Substitutions in a minibinder against a phage gp6-like head-tail connector protein

The target is a phage gp6-like head-tail connector protein from an Alphaproteobacteria bacterium.

Target sequence: MQLNRITAPAAEPVTLAEAKAHARIDIADDDALITRCIAAAREWVEAETGRALMTQTWRLTLDAWPDGGAVILRRPPVQSVAEIRTFTAGGVAAIWVASNYGLALGREPQALMRVSAAWPVPGRTRAGIEIDITCGYGALPTDVPAVLRQAVLVQTARLYARRGEDEAAAPLDVLAMIAPYRVITL

Starting binder: MKFSLKELKEIFEKTMKMLKEMGASEEDLKDYTDHFIEYVKKNSDFYEEFKEFADEIFEEMVNQ

A model of the two together, with the target as the first chain:
């Protein structure tokens, strides 16, 4: 299984102004640096939780369909599956008709389910299946849980400060704060 | 990473206080409380005791 981001979020879950206020930064000299820290902090929170914060699109690439009849969707919360493609041995894409599949989004792990048709068989044995997923809590920063927005602010301030220092204990306190949001895997 | 009941209580209370100080709404505080209770239910044997504690902290935060 390979997972690649196709469309990055249109906005960050926190603003530059919010990050500056949190870190008590009054000057504009480091605005570009702080903006990069926000993106890095958001990526860190997304990696640590396994979640997408703001609306974004990802591509799951599979070699084969799973035996259990359901595909576990990555980067919750999943909003929709935009398209499913299989590829012939010659690399020609075929779109699997959307009426053939449905989503179980009401609880985690969120899953893609077939309705009644068999899974379409790819002719290409490697990377012959592509699933495009729209995920995230929503398009607005206020759609993101408050604690995850706070984690981005805390981590932004840490990244900004640590360009001159290492903080040995700081990741553990943020990790503890966001632990309830980590995707549970068995 | 497993947490003791004492650690879970400390993390929850500290985070709730931080969210409140930052102006988090009652809805935000409730969401975190419920999510944390579910986390404890799935990852420990402390559900009943933790839930009682967490509900008490939540009520204190919204009744200030």
């Amino acid at each position: 299984m390979q997972l690649n981001r196709i469309t990055a979020p249109a906005a960050e879950p926190v603003t530059l102004a919010e990050a500056k206020a949190h870190a008590r930064i009054d000057i504009a000299d480091d605005d570009a640096l702080i903006t990069r820290c926000i993106a890095a902090a958001r990526e860190w929170v997304e990696a640590e939780t396994g979640r997408a914060l703001m609306t974004q699109t990802w591509r799951l690439t599979l070699d084969a369909w799973p035996d259990g009849g359901a595909v576990i969707l990555r980067r919750p919360p999943v909003q929709s599956v935009a398209e499913i493609r299989t590829f012939t041995a010659g690399g020609v894409a075929a779109i699997w008709v959307a009426s053939n599949y449905g989503l179980a989004l009401g609880r985690e792990p969120q899953a893609l389910m077939r309705v009644s048709a068999a899974w379409p068989v790819p002719g290409r044995t490697r990377a012959g299946i592509e699933i495009d997923i729209t995920c995230g809590y929503g398009a607005l920063p206020t759609d993101v849980p408050a604690v995850l927005r706070q984690a981005v602010l805390v981590q932004t301030a840490r990244l900004y400060a640590r360009r001159g220092e290492d903080e040995a204990a700081a990741p553990l306190d943020v990790l503890a704060m966001i632990a309830p949001y980590r995707v549970i895997t068995l | 990473m497993k947490f003791s009941l004492k650690e879970l209580k400390e993390i929850f209370e500290k985070t709730m206080k931080m969210l409140k100080e930052m102006g988090a709404s009652e809805e935000d505080l409730k969401d975190y409380t419920d999510h944390f209770i579910e986390y404890v239910k799935k990852n420990s044997d402390f559900y009943e005791e933790f839930k009682e504690f967490a509900d008490e902290i939540f009520e204190e935060m919204v009744n200030q």

All structures and binding changes described here are computed predictions, not measurements.

Mutant 1. Binder Ile11 goes to His and Leu19 to Arg. In simulations, this mutant binds far less favorably than its parent, the best design so far, which here is the starting binder. Both residues lie in the first helix, Ile11 against target Ala176 and Leu19 against target Ala146 and Val147. The mutant has no reliable pose. Polar side chains probably suit these nonpolar surfaces poorly, though neither substitution is tested alone.

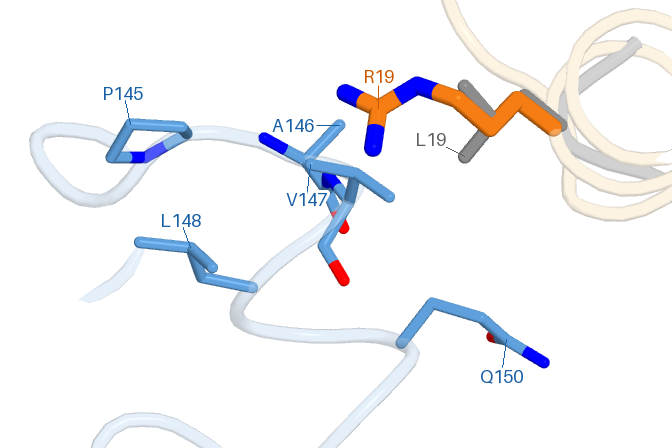
Leu19 to Arg near target Ala146, Val147 and Gln150, overlaid on the parent's pose, with the old side chain gray, the new one orange and target residues blue. Here and below, any dashes link polar atoms that lie close in one sampled model; the discussion ignores those that don't recur across predictions.

Mutant 2. Leu19 and Tyr32 both go to Phe. This form is predicted to grip the target much less tightly. In the parent, Tyr32 on the second helix lies against target Val147 and Tyr181 and hydrogen-bonds to the backbone of Met177. Phe cannot make that bond, and at position 19 it adds bulk, but with no dependable pose the cause remains open.

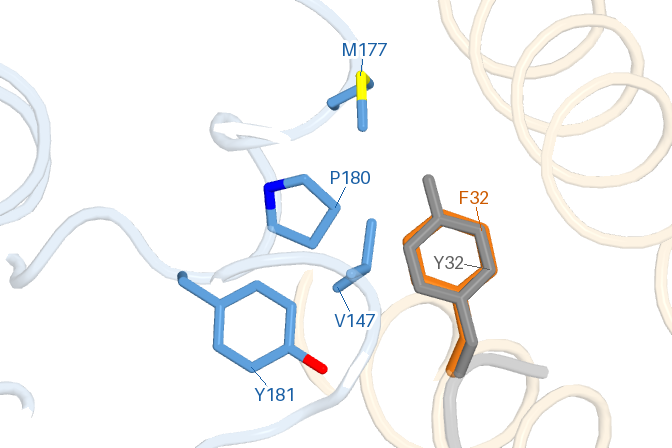
Tyr32 to Phe, with target Val147, Met177, Pro180 and Tyr181.

Mutant 3. Tyr32 goes to Arg. Predicted affinity is severely compromised. The model cannot place the binder with confidence, and this time a single substitution is responsible. A likely reason is that Arg brings a long, charged side chain into the largely nonpolar space by target Val147 and Tyr181, where shedding its water would be costly.

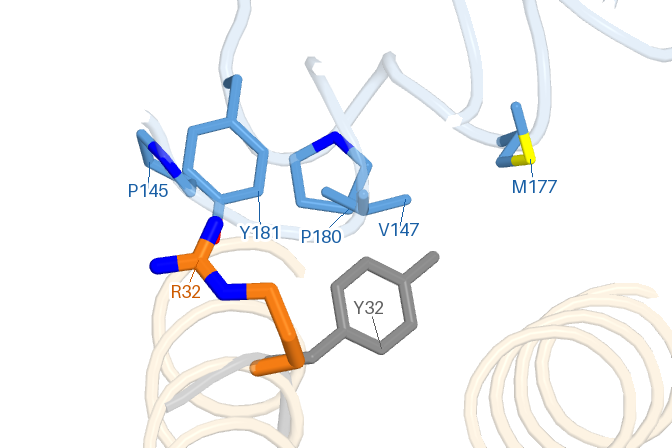
Tyr32 to Arg, overlaid on the parent's pose, with target Val147, Met177, Pro180 and Tyr181.

Mutant 4. Met18 goes to Pro and Asp28 to Ser. For this binder, the pair is expected to hinder binding greatly. The parent rests Met18 on target Gln150 and Met177, and Asp28, in the second helix, on target Ala146. No convincing pose remains. Proline lacks a backbone NH and may disrupt the first helix, but the shorter, uncharged Ser28 could also contribute.

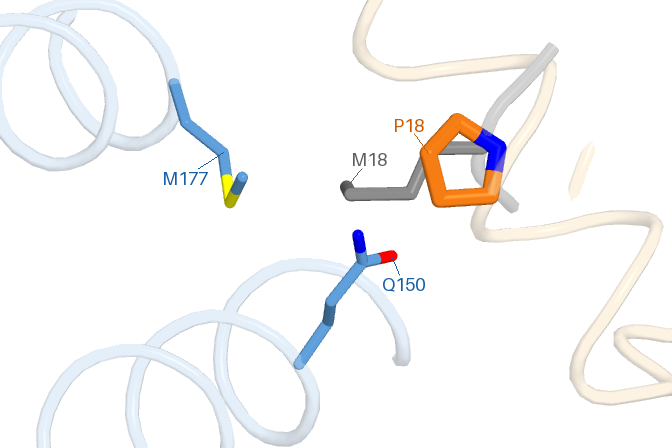
Met18 to Pro, with target Gln150 and Met177.

Mutant 5. Met22 goes to Pro and Asp31 to Thr. The modelled complex seems about as tightly bound, and the parent stays. Met22's packing on target Gln150 and Asp31's hydrogen bond to target Tyr181 both fade to glancing contacts, while binder Leu19 gains contact with Gln150, perhaps compensating. Proline may be tolerable here because position 22 is near the end of the first helix.

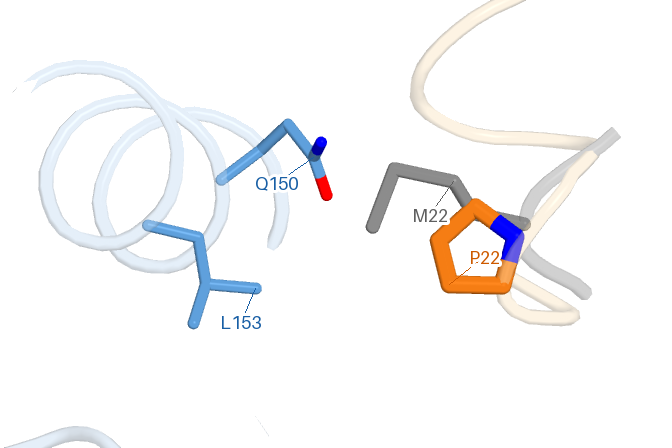
Met22 to Pro, with target Gln150 and Leu153.

Mutant 6. His35 goes to Phe. The simulated mutant binds much less favorably than the parent. His35, on the second helix, sits against target Tyr181, and replacing it leaves no trustworthy pose. Phe is also aromatic but is larger and has no ring nitrogens, so the site may need the size or polarity of His.

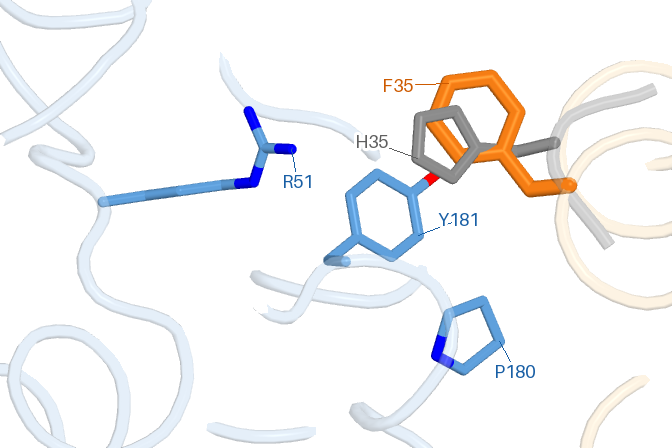
His35 to Phe, with target Arg51, Pro180 and Tyr181.

Mutant 7. Asp28 goes to Glu. This form is predicted to grip about as tightly, and is not kept. Glu28 rests on target Ala146 just as Asp28 does. With the negative charge preserved, the position appears to have room for an extra methylene but gains nothing from it.

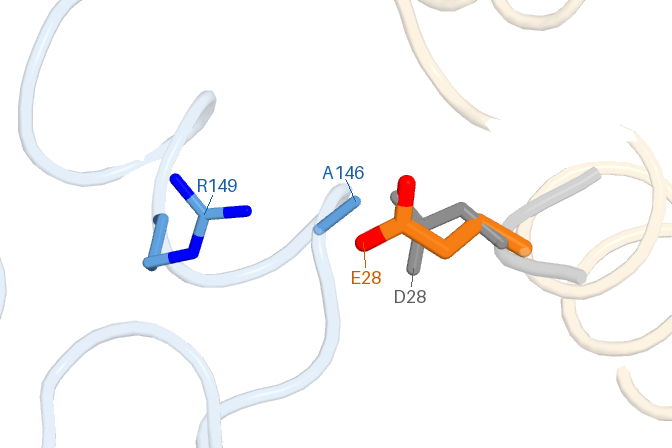
Asp28 to Glu, with target Ala146 and Arg149.

Mutant 8. Lys42 goes to Gln. Computed affinity is essentially unaltered, so the parent stands. Lys42, far along the second helix, has no lasting contact with the target, and Gln42 only brushes target Ile184. The charge here seems to matter little.

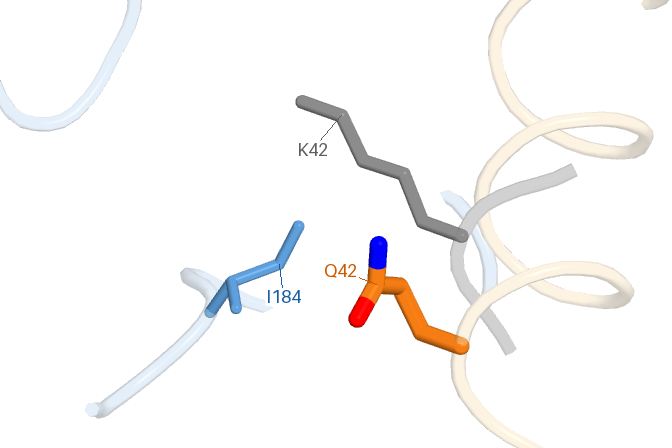
Lys42 to Gln, with target Ile184.

Mutant 9. Met18 goes to Gln. The substitution is predicted to help binding, and this mutant becomes the parent. Where Met18 packs against target Gln150 and Met177, Gln18 hydrogen-bonds to Gln150. Binder His35 also gains a hydrogen bond to target Tyr181. Gln has much the same reach as Met, and its amide plausibly gives the target's polar side chain a better partner.

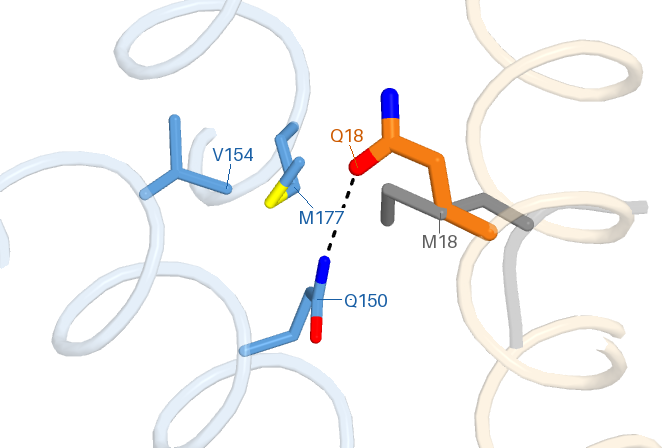
Met18 to Gln, with target Gln150, Val154 and Met177.

Mutant 10. Met1 and Phe3 both go to Leu. The modelled complex seems more tightly bound, and both substitutions are carried forward. In the binder's N-terminal loop, Met1 only grazes target Leu172 and Leu175 in the parent, whereas Leu1 packs against Leu172 and Ala176. Position 3 moves its contact from target Ala176 to Leu172. The two leucines probably fit this hydrophobic patch more snugly, though their separate shares are unknown.

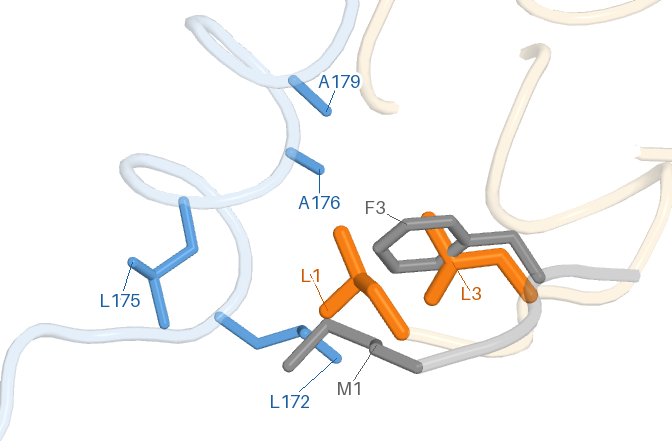
Met1 to Leu and Phe3 to Leu, with target Leu172, Leu175, Ala176 and Ala179.

Mutant 11. Thr15 goes to Val and Gln18 back to Met. In simulations, the mutant binds far less favorably than the parent. Val15, in the first helix, keeps Thr15's contact with target Met177. Met18 packs on target Gln150 and Met177, but the hydrogen bond is gone. Binder Leu3 also loses target Leu172, and Leu19 loses Gln150. This agrees with mutant 9 on the value of Gln18, although removing the Thr15 hydroxyl may add to the loss.

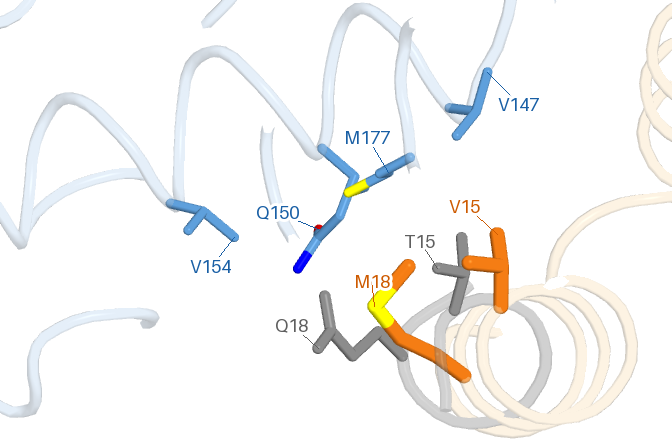
Thr15 to Val and Gln18 to Met, with target Val147, Gln150, Val154 and Met177.

Mutant 12. Leu1 goes to Ala. This form is expected to grip less tightly and is set aside. Ala1 keeps neither of Leu1's contacts, with target Leu172 and Ala176, and binder Leu3 comes off Leu172 too. A methyl group seems too short to hold the loop on this patch.

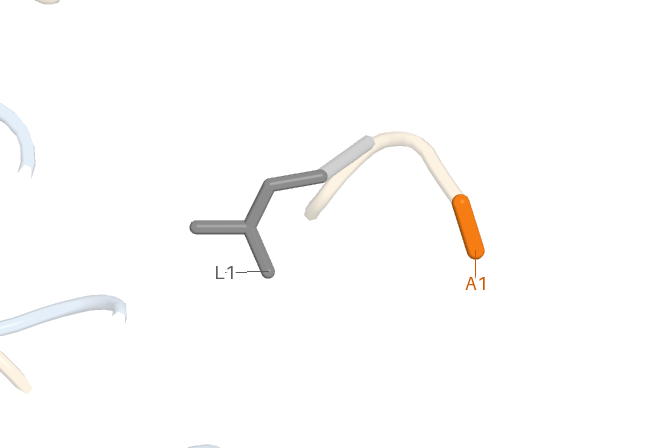
Leu1 to Ala, with the parent overlaid on the mutant's pose and no target residue near enough to draw.

Mutant 13. Ala24 goes to Gly. Predicted affinity is about the same, and Ala24 stays. It sits in the loop between the first two helices and just touches target Ala146. Gly loses that contact, and binder Leu19 loses target Gln150, apparently at little cost.

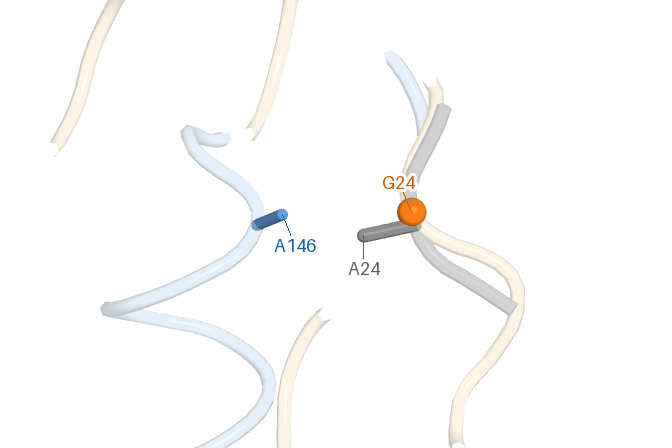
Ala24 to Gly, with target Ala146.

Mutant 14. Leu3 goes back to Phe and Asp28 to Leu. Together they are predicted to hinder binding severely. The parent has Leu3 on target Leu172 and Asp28 on target Ala146, but the mutant cannot be placed reliably. Earlier designs accommodate Phe3, so suspicion falls on losing the acid at 28, although Phe3 could also sit badly beside Leu1.

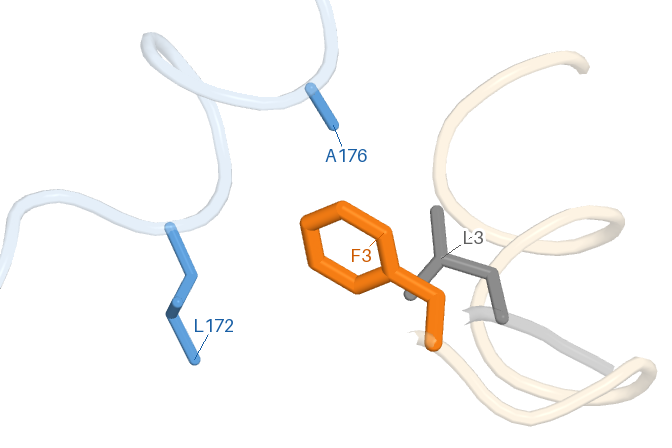
Leu3 to Phe, with target Leu172 and Ala176.

Mutant 15. Leu1 goes to Glu. The computed complex seems more loosely bound, so Leu1 remains. Glu1 makes no stable contact in place of the packing on target Leu172 and Ala176. Glu has the length that Ala lacks, which suggests that this position needs nonpolar character as well as reach.

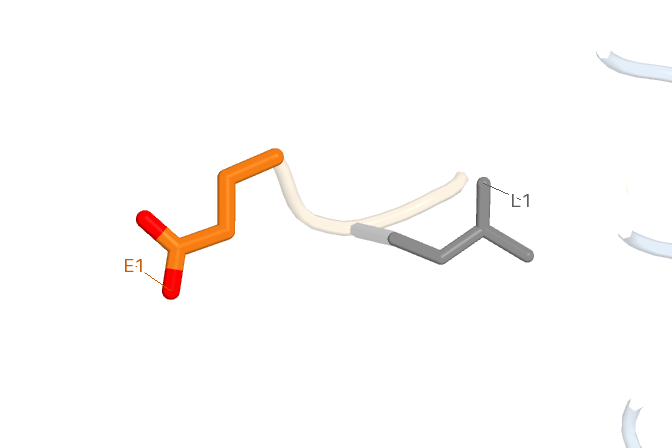
Leu1 to Glu, with the parent overlaid on the mutant's pose and no target residue near enough to draw.

Mutant 16. Asp28 goes to Leu and Phe36 to Ile. The simulated mutant binds much less favorably than the parent. It has no credible pose to compare with Asp28 on target Ala146 and Phe36, in the second helix, on target Pro180. Leu28 is shared with mutant 14, which adds to the suspicion, but losing an aromatic ring that packs well against proline could also be responsible.

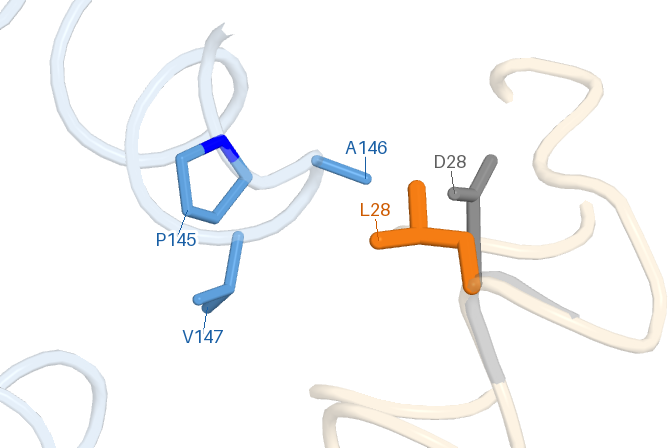
Asp28 to Leu, overlaid on the parent's pose, with target Pro145, Ala146 and Val147.

Mutant 17. Tyr32 goes to Gly. This form is predicted to grip more tightly and becomes the parent. Gly32 only skims target Val147 and Tyr181, and the hydrogen bond to the Met177 backbone disappears. Binder Thr15 shifts from target Met177 to Val147, His35 gains Pro180, and Phe36 gains Met177. Meanwhile binder Leu3 leaves target Leu172, and Lys14 loses a salt bridge to target Asp173. Removing the ring may let neighboring side chains settle onto the target, which the bulky Phe and Arg tried earlier would not allow.

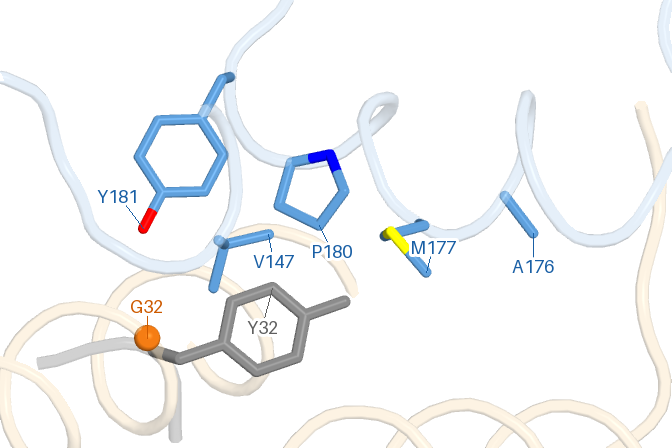
Tyr32 to Gly, with target Val147, Met177, Pro180 and Tyr181.

Mutant 18. Leu19 goes to Ile and Lys42 to Tyr. Modelled affinity is essentially unaltered, and neither substitution is kept. Ile19 covers the same target residues as Leu19, namely Ala146, Val147 and Gln150. Tyr42 gives up a faint contact with target Ile184, while binder Leu3 regains target Leu172 and Thr15 regains Met177. Position 19 appears to accept either aliphatic isomer.

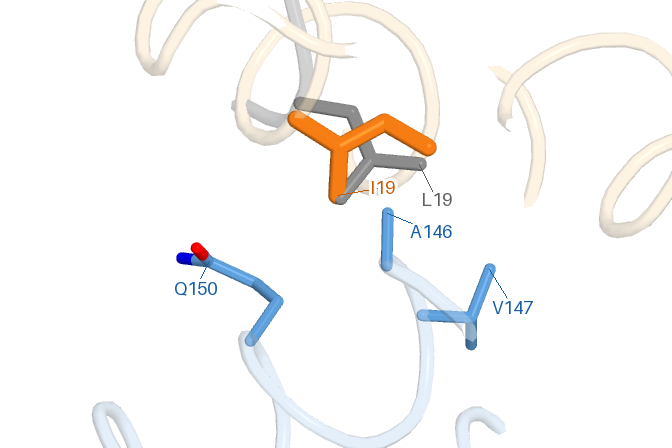
Leu19 to Ile, with target Ala146, Val147 and Gln150.

The best design overall is mutant 17, which carries Met1 to Leu, Phe3 to Leu, Met18 to Gln and Tyr32 to Gly. It is predicted to bind far better than the starting binder, with a confidently modelled interface.

Final binder: LKLSLKELKEIFEKTMKQLKEMGASEEDLKDGTDHFIEYVKKNSDFYEEFKEFADEIFEEMVNQ

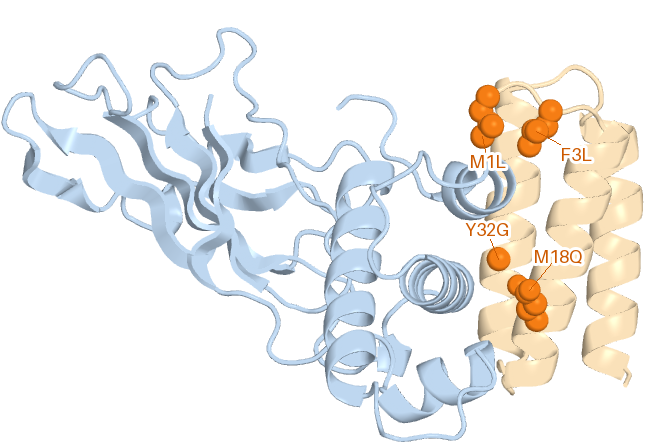
The whole final complex, with the target pale blue, the binder pale orange and side chains that differ from the start as orange spheres.

The predictions favor a binder that covers this mostly helical, nonpolar site with hydrophobic side chains and adds a few well-placed polar ones. In the final model, binder Leu1, Leu3 and Ile11 gather around target Ala176, with Leu1 also reaching Leu175. Position 1 does best with a sizable aliphatic residue. Binder Thr15 meets target Val147, Met22 meets Leu153, and position 19, where Leu or Ile serves, covers Ala146, Val147 and Gln150. Target Gln150 favors an amide partner at binder position 18.

On the second helix, the models favor His35 against target Pro180 and Tyr181, and Gly at 32, apparently to make room. They retain aromatic Phe36 and Tyr39 around target Pro180, although neither is varied alone. Asp or Glu works at 28, beside target Ala146. Asp31 hydrogen-bonds to target Tyr181 but seems replaceable, and positions 24 and 42 contribute little.

The clearest substitutions to avoid, on these predictions, are Ala or Glu at 1, Arg at 32 and Phe at 35. His at 11, Val at 15, Pro at 18, Arg or Phe at 19, Ser or Leu at 28, Phe at 32 and Ile at 36 also deserve caution, but each fares badly only in a double mutant, so its own effect is uncertain.